Student: The target is a HEAT repeat domain-containing protein from Pseudomonas.

Target sequence: MNIQNKLSLTELESLLKSDNEQELIEALMYAVFNIDESRWIQAKCHELIYSDKSLNIKGLAITCLGHVARIHGAIDKNITIPLLIKLSKDQDLSGRASDALDDIEQFVKNKDIIR

Starting minibinder: RRRRRRRLRRRLERRAPEIRRVGRALAELFVAGRLTLGQVEELFREFIELLIDEEDRERLRVRVEHTPLRNQDHLTFRFKVGGLVFVFDVFVPR

Computed backbone of the complex, before any changes:
């Protein structure tokens, strides 16, 4: 995959389902840093977190939710925040989940529904 | 206290260009094979420690994460001190 070429959302959808872990990593990182679609990116991160992908992929998806908060200044308060709170209690993912929650607290201004 | 936190924030924000420059230099040494990721994190922590009061050092948390990509390396530099979070990204071509 050539990261320097622009990728469509349809191409990214396919790559995010790849069994090739490196292809999936490339696609997710491309989307987070190059695609101005915060809701779509969050949905893909949610899908990866709920999947049977490796802890490496799930951890990256969690970190990317933090990046979305920092880069785009917007997060789904009804889905992403409760998910991260749950993950902050997970033995393997809590560190990354806590970091993502820190990003949301500091970089997202419209968090009126904090529970 | 709120006033102490604001002074710390302003001090660190004033130094943000230098902090990013140090992070980039460390990331480039990592990609060049001159430093391990652990060494990058330790050196970055030591640098940030110079910018804060000694009493804040025990509350300093630093994490440097690396994501290898096909033609470049991505590093995220993160530190948290006194309830303040600073995060930035470095992409270094291979």
């Amino acid at each position: 995959m050539n990261i320097q070429n622009k990728l469509s959302l349809t191409e990214l959808e396919s790559l995010l389902k790849s069994d090739n872990e490196q292809e999936l990593i490339e696609a997710l990182m491309y989307a987070v840093f190059n695609i101005d679609e915060s809701r779509w990116i969050q949905a893909k991160c949610h899908e990866l977190i709920y999947s049977d992908k490796s802890l490496n992929i799930k951890g990256l998806a969690i970190t990317c939710l933090g990046h979305v908060a920092r880069i785009h200044g917007a997060i789904d308060k009804n889905i992403t925040i409760p998910l991260l709170i749950k993950l902050s209690k997970d033995q393997d993912l809590s560190g990354r989940a806590s970091d993502a929650l820190d990003d949301i607290e500091q970089f997202v201004k419209n968090k009126d529904i904090i529970r | 206290r709120r006033r102490r936190r604001r002074r710390l924030r302003r001090r660190l924000e004033r130094r943000a260009p230098e902090i990013r420059r140090v992070g980039r230099a460390l990331a480039e040494l990592f990609v060049a094979g001159r430093l391990t990721l652990g060494q990058v994190e330790e050196l970055f922590r030591e640098f940030i420690e110079l910018l804060i009061d000694e009493e804040d050092r025990e509350r300093l948390r630093v994490r440097v994460e690396h994501t290898p990509l096909r033609n470049q390396d991505h590093l995220t530099f993160r530190f948290k001190v006194g309830g303040l979070v600073f995060v930035f990204d470095v992409f270094v071509p291979r």

Tutor: Every structure and binding outcome we discuss is a computational prediction, not a measurement.

Student: The first variant carries Leu69→His, Thr76→Gln and Lys80→His. What do the original residues touch?

Tutor: The binder's loop residue Leu69 rests against target Glu26 and Met29. On its second strand, Thr76 meets target His67, and Lys80 forms a salt bridge with target Asp102. The variant ranks far lower than the start. It has no reliable docked position, so lost nonpolar packing and a lost charge pair are only possible causes.

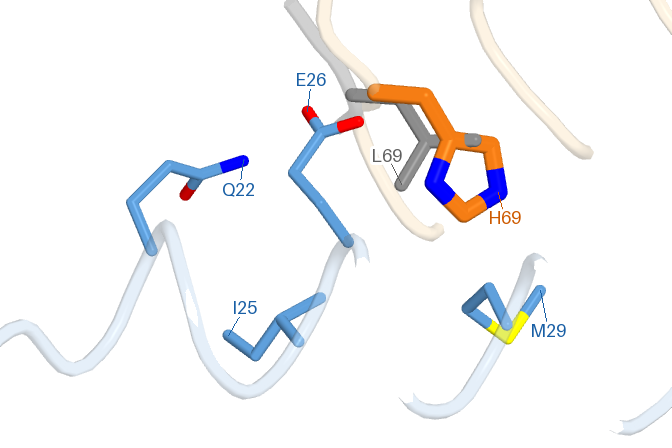
Leu69→His is overlaid on the starting pose near target Glu26 and Met29, with the old side chain gray, the new one orange and target residues blue. Throughout, dashed lines are the polar contacts of just the one model drawn; the text follows the consensus of the predictions, so the two can differ.

Student: What about Asp89→His alone?

Tutor: Asp89, on the third strand, pairs with target Arg70 and lies against target Phe33. This mutation is expected to hurt badly, and no dependable pose emerges. Histidine lacks the negative charge, which suggests that the salt bridge is an anchor.

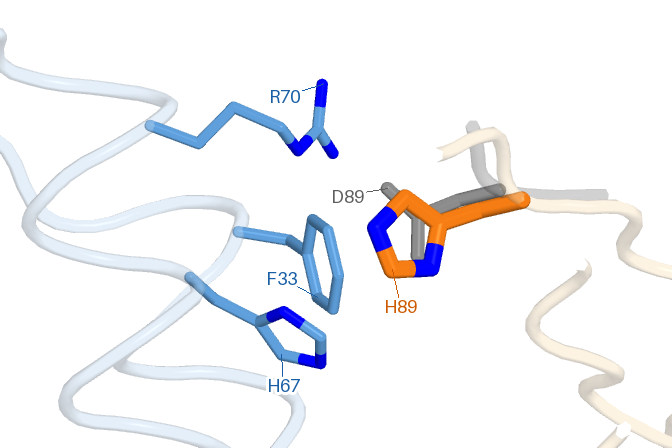
Asp89→His is shown with target Phe33, His67 and Arg70.

Student: And Arg63→Tyr with Pro68→Ser?

Tutor: Both sit on the first strand, where Arg63 pairs with target Asp99 and the Pro68 backbone hydrogen-bonds to target Gln22. The pair ranks much lower. Serine keeps the backbone bond, but tyrosine finds no lasting partner, and binder Lys80 replaces binder Arg78 in pairing with target Asp99. Disturbed charge pairing is plausible, though losing proline's rigidity could also matter.

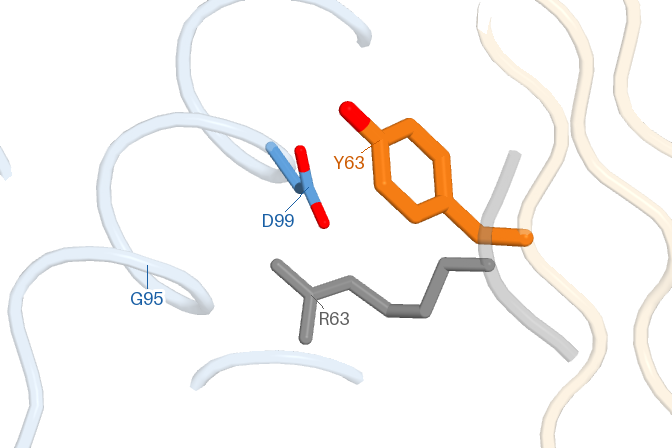
Arg63→Tyr appears beside target Gly95 and Asp99.

Student: How do Glu65→Gly and Leu69→Phe fare?

Tutor: Glu65, on the first strand, sits near the like charge of target Asp99, while Leu69 touches target Glu26 and Met29. Together they are expected to hurt. Glycine makes no stable contact, and phenylalanine keeps only Met29. Glycine may loosen the strand, or the ring may fit less well than leucine.

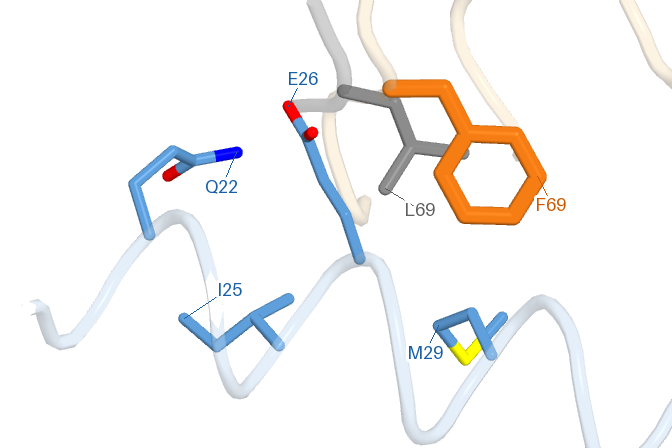
Leu69→Phe is shown near target Gln22, Ile25, Glu26 and Met29.

Student: What of Arg21→Gly, Gln39→Glu and Arg70→Val in the binder?

Tutor: The first two lie in helices with no lasting target contact, and the loop residue Arg70 bonds to target Glu26 through its backbone. The ranking is about unchanged, so the parent sequence stays. Valine keeps that bond, which needs no particular side chain, and adds packing against Glu26.

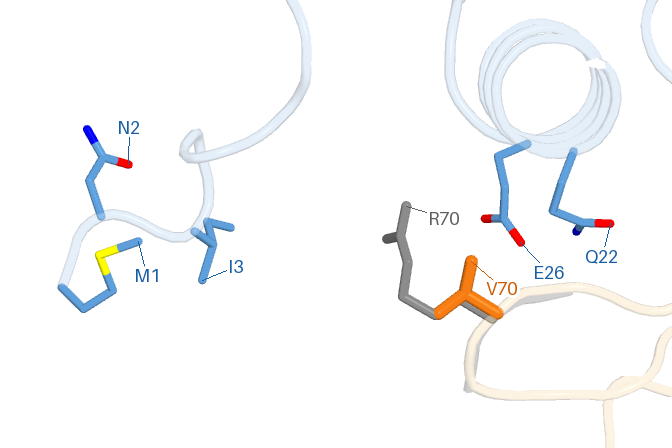
Binder Arg70→Val appears with target Gln22 and Glu26.

Student: Suppose the binder takes Arg70→Ile with His74→Tyr.

Tutor: Arg70 has that backbone bond, and His74, on the second strand, lies against target Met29 and Phe33. This variant ranks higher and becomes the parent sequence. Isoleucine keeps the bond and nestles against target Gln22 and Glu26. Tyrosine retains histidine's contacts and adds a hydrogen bond to target His67. Either addition could explain the gain.

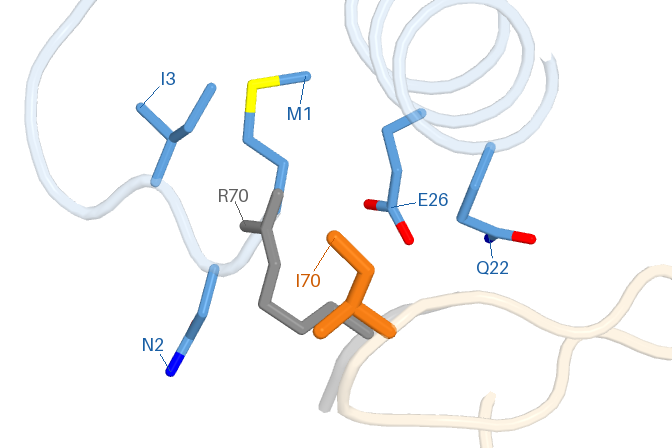
Binder Arg70→Ile is drawn with target Gln22 and Glu26.

Student: What does Phe91→Gln do?

Tutor: Phe91, on the third strand, sits against target Phe33. Replacing it is expected to hurt. Glutamine has no lasting contact, binder Tyr74 loses its hydrogen bond, and binder Asp89 leaves Phe33. Binder Arg61 gains salt bridges to target Asp99 and Asp102, but these apparently cannot replace the aromatic packing.

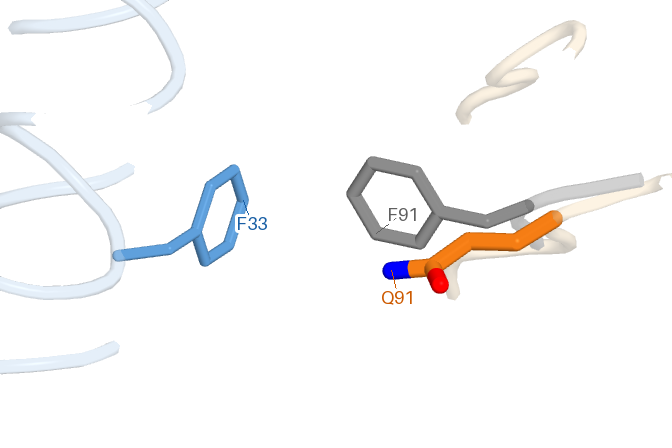
Phe91→Gln is shown next to target Phe33.

Student: And Tyr74→Ile with Arg78→Lys?

Tutor: Tyr74 touches target Met29, Phe33 and His67, while Arg78, on the same strand, bridges target Asp99 and Asp103. The result ranks far lower. The binder docks differently, with isoleucine touching only Met29 and lysine unpaired. The smaller side chains may be unable to span several partners.

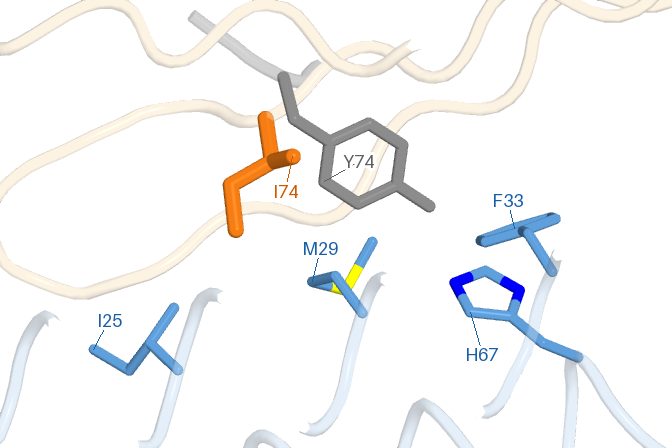
Tyr74→Ile appears among target Ile25, Met29, Phe33 and His67.

Student: How about Leu69→Tyr with Tyr74→Ser?

Tutor: Both original residues cover target Met29, with Leu69 also meeting target Glu26, and Tyr74 target Phe33 and His67. These mutations are expected to hurt greatly. No trustworthy pose remains, but serine is probably too small to replace the ring, and tyrosine may crowd the loop.

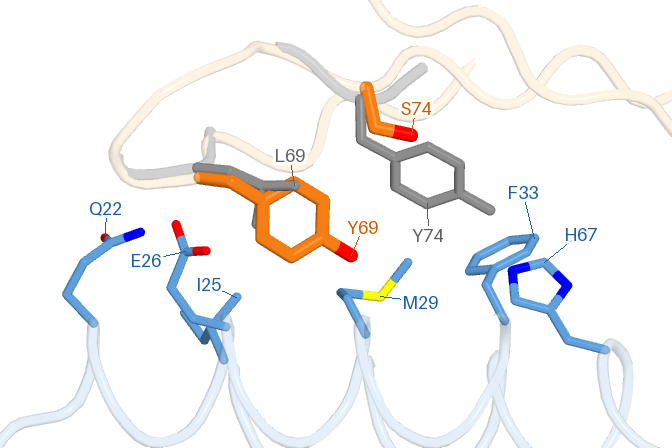
Leu69→Tyr and Tyr74→Ser are overlaid on the parent's pose near target Glu26, Met29, Phe33 and His67.

Student: What happens with Thr67→Phe and Val87→Glu?

Tutor: Binder Thr67, on the first strand, grazes target Ile25 and Leu60, and Val87, on the third, leans on target Arg70. This variant ranks much lower and cannot be placed reliably. Glutamate might seem a good partner for arginine, but it could be repelled by binder Asp89. Phenylalanine's bulk is an equally possible cause.

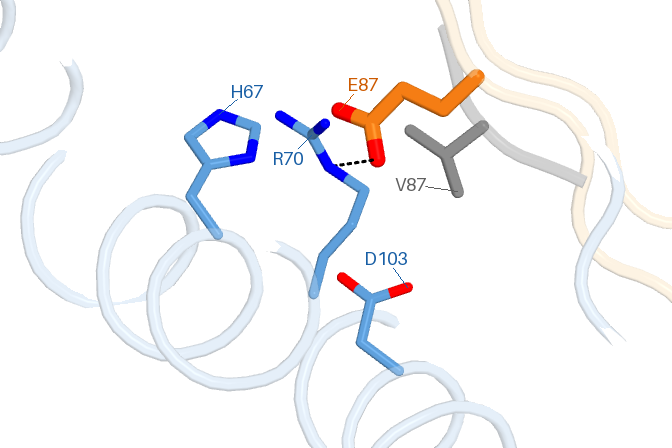
Val87→Glu is shown with target His67, Arg70 and Asp103.

Student: And Thr76→Ile by itself?

Tutor: In the parent sequence, Thr76 only brushes target His67. Isoleucine ranks lower. It packs more fully against that histidine, so the contacts do not explain the drop.

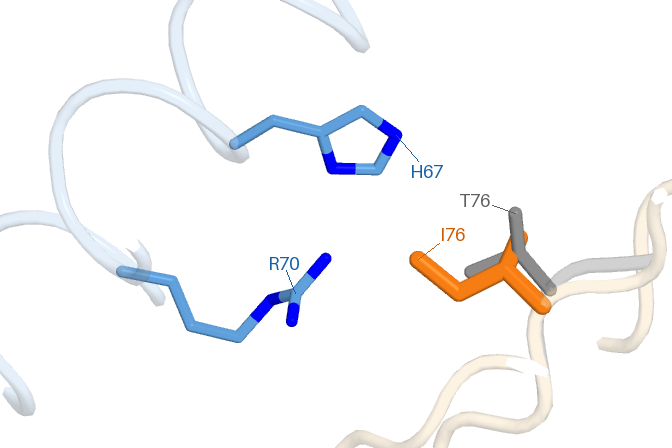
Thr76→Ile appears beside target His67 and Arg70.

Student: What about Glu65→Leu?

Tutor: Glu65 now forms a salt bridge with target Arg96. The mutation is expected to help, and it joins the parent sequence. Leucine makes only light contact with target Thr63 and Arg96. The benefit may come from removing a negative charge near target Asp99, or from leucine suiting a strand better.

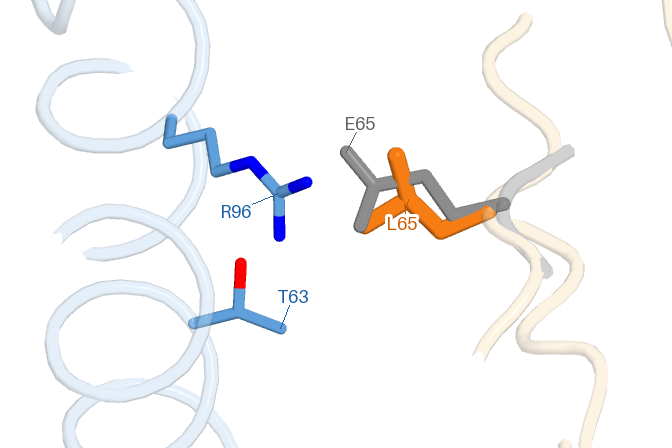
Glu65→Leu is drawn with target Thr63 and Arg96.

Student: How do Lys80→Arg, Asp89→Glu and Phe91→Leu do together?

Tutor: Lys80 pairs with target Asp102 and Asp89 with target Arg70, while Asp89 and Phe91 both touch target Phe33. The combination ranks far lower. In a different pose, the new arginine pairs with target Asp36, and the other two lose their contacts. Every charge is preserved, so side-chain length and shape seem to matter.

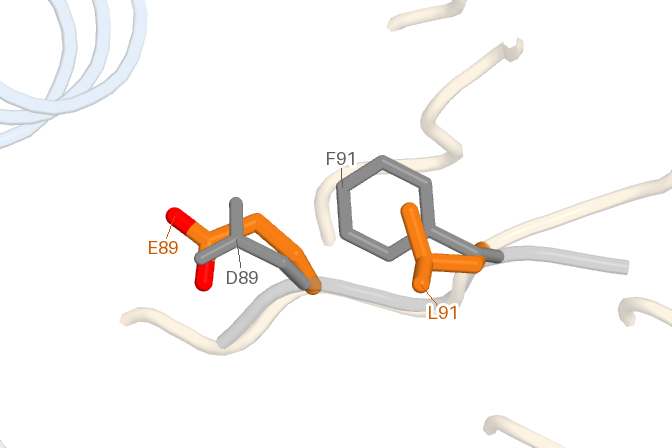
Asp89→Glu and Phe91→Leu are shown with the binders superimposed and no target residues drawn.

Student: And Leu65→Tyr?

Tutor: Leu65 skims target Thr63 and Arg96. Tyrosine ranks about level with it, so leucine stays. The ring lies against target Arg96 and Asp99 and hydrogen-bonds to the latter. Since these extra contacts bring no clear gain, an uncharged side chain of reasonable size may be enough.

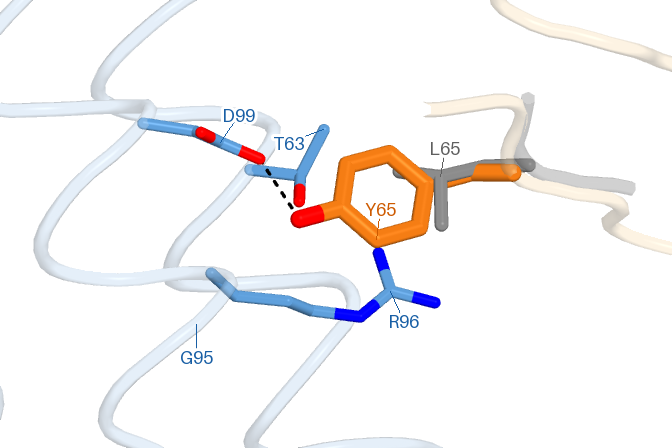
Leu65→Tyr appears with target Thr63, Arg96 and Asp99.

Student: What does Tyr74→Trp do?

Tutor: Tyr74 covers target Met29 and Phe33 and bonds to target His67. The swap is expected to make little difference, and tyrosine is kept. Tryptophan packs against all three and reaches target Leu60, so its broader surface may offset the missing hydrogen bond.

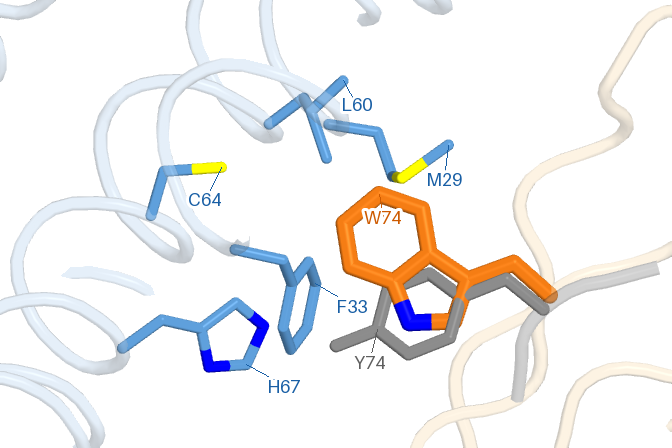
Tyr74→Trp is shown among target Met29, Phe33, Leu60 and His67.

Student: How about Val85→Ser and Val87→Trp?

Tutor: On the third strand, Val85 holds target Gln106 through packing and a backbone hydrogen bond, and Val87 meets target Arg70. A large drop in rank follows. The pose shifts, with serine making backbone bonds to target Asp112 and Ile114, and tryptophan touching target Arg70 and Phe107. Binder Lys80 stops packing against target Asp102. The bulky ring may push the sheet out of place, though its effect is not isolated.

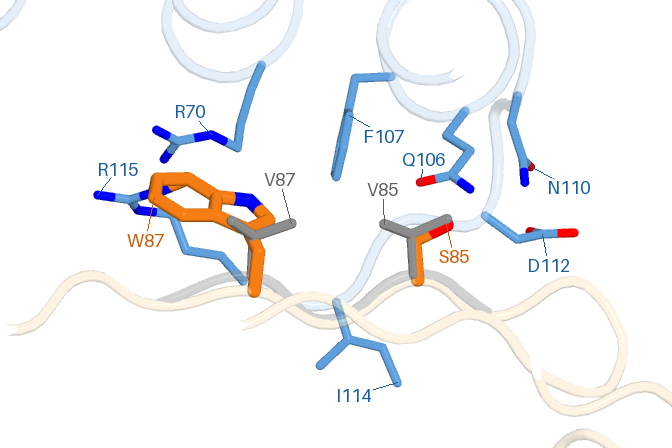
Val85→Ser and Val87→Trp are shown on superimposed binders near target Arg70, Gln106 and Phe107.

Student: What of Ile70→Arg, Tyr74→Phe and Lys80→Tyr?

Tutor: Ile70 contacts target Glu26, Tyr74 has its packing and its bond to target His67, and Lys80 pairs with target Asp102. This set is expected to hurt severely. Arginine keeps the Glu26 contacts, and phenylalanine still packs but lacks the hydrogen bond. Tyr80 bonds to target Asp99 and touches Asp102 without a salt bridge, while binder Arg78 comes near the like charge of target Arg70. Poorer charge pairing is one likely contributor.

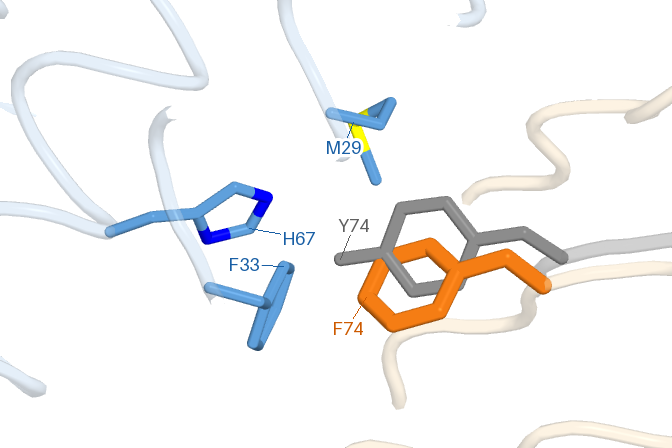
Tyr74→Phe appears with target Met29, Phe33 and His67.

Student: And Arg63→His, Tyr74→Met and Lys80→Glu?

Tutor: Arg63 and Lys80 pair with target Asp99 and Asp102, and Tyr74 spans target Met29, Phe33 and His67. The variant ranks lower. The binder settles differently, with histidine on target Ile71, methionine on target Ile25 and glutamate without a partner. Trading positive charges for a negative one probably suits this acidic patch poorly, and losing the ring may contribute.

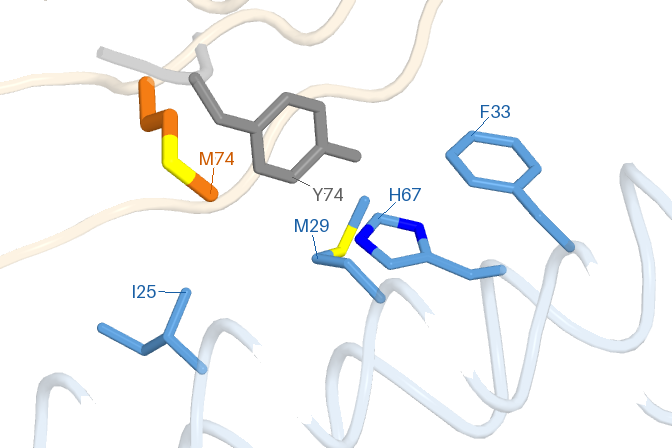
Tyr74→Met is drawn with target Ile25, Met29, Phe33 and His67.

Student: What about Leu43→Ala, Thr67→Val and Gly83→Arg?

Tutor: Leu43, in the binder's second helix, has no lasting target contact. Thr67 now rests on target Leu60, and the loop residue Gly83 just reaches target Gln106. This variant ranks higher and becomes the parent sequence. Alanine stays out of contact, valine lightly touches target Ile25 and Leu60, and arginine forms a salt bridge with target Glu105. That bridge is a plausible explanation, but the three mutations cannot be separated.

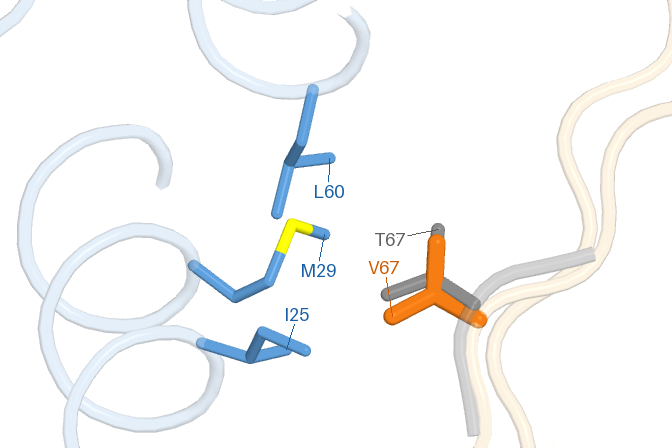
Thr67→Val is shown near target Ile25, Met29 and Leu60.

Student: Which design is best overall?

Tutor: That one, which carries Leu43→Ala, Glu65→Leu, Thr67→Val, Arg70→Ile, His74→Tyr and Gly83→Arg. It ranks far higher than the start, and its interface is predicted with confidence.

Final sequence: RRRRRRRLRRRLERRAPEIRRVGRALAELFVAGRLTLGQVEEAFREFIELLIDEEDRERLRVRVLHVPLINQDYLTFRFKVGRLVFVFDVFVPR

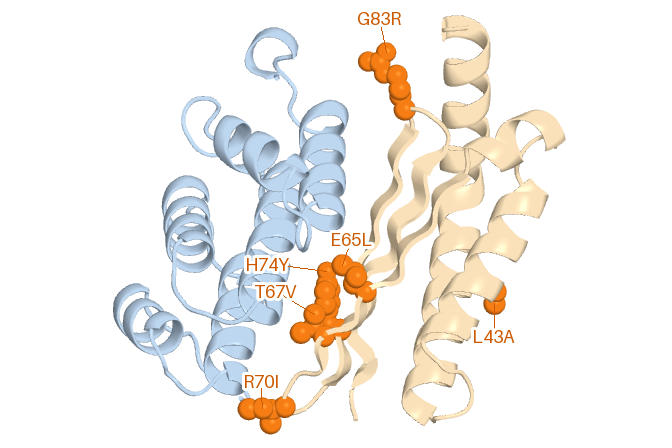
The final complex has the target in pale blue and the binder in pale orange, with side chains that differ from the start as orange spheres.

Student: So what does this target want from a binder?

Tutor: The predictions favor a sheet that matches the target's charges. Binder Arg63, Arg78, Lys80 and Arg83 face the acidic stretch of target Asp99, Asp102, Asp103 and Glu105, while binder Asp89 pairs with target Arg70. They also favor rings against the target's Met29 and Phe33 patch: tyrosine or tryptophan at binder position 74, and phenylalanine at 91.

Around these, the preferred binder has leucine or tyrosine at 65, leucine at 69, isoleucine at 70, threonine at 76 and compact valines at 85 and 87. Backbone hydrogen bonds from positions 68, 70 and 85 reach target Gln22, Glu26 and Gln106.

Single mutations argue against histidine at binder position 89, glutamine at 91, isoleucine at 76 and glutamate at 65. Combined mutations argue, less certainly, against removing the sheet's positive charges, dropping the ring at 74, adding bulk at 69 or 87, or assuming that a similar side chain will fit equally well.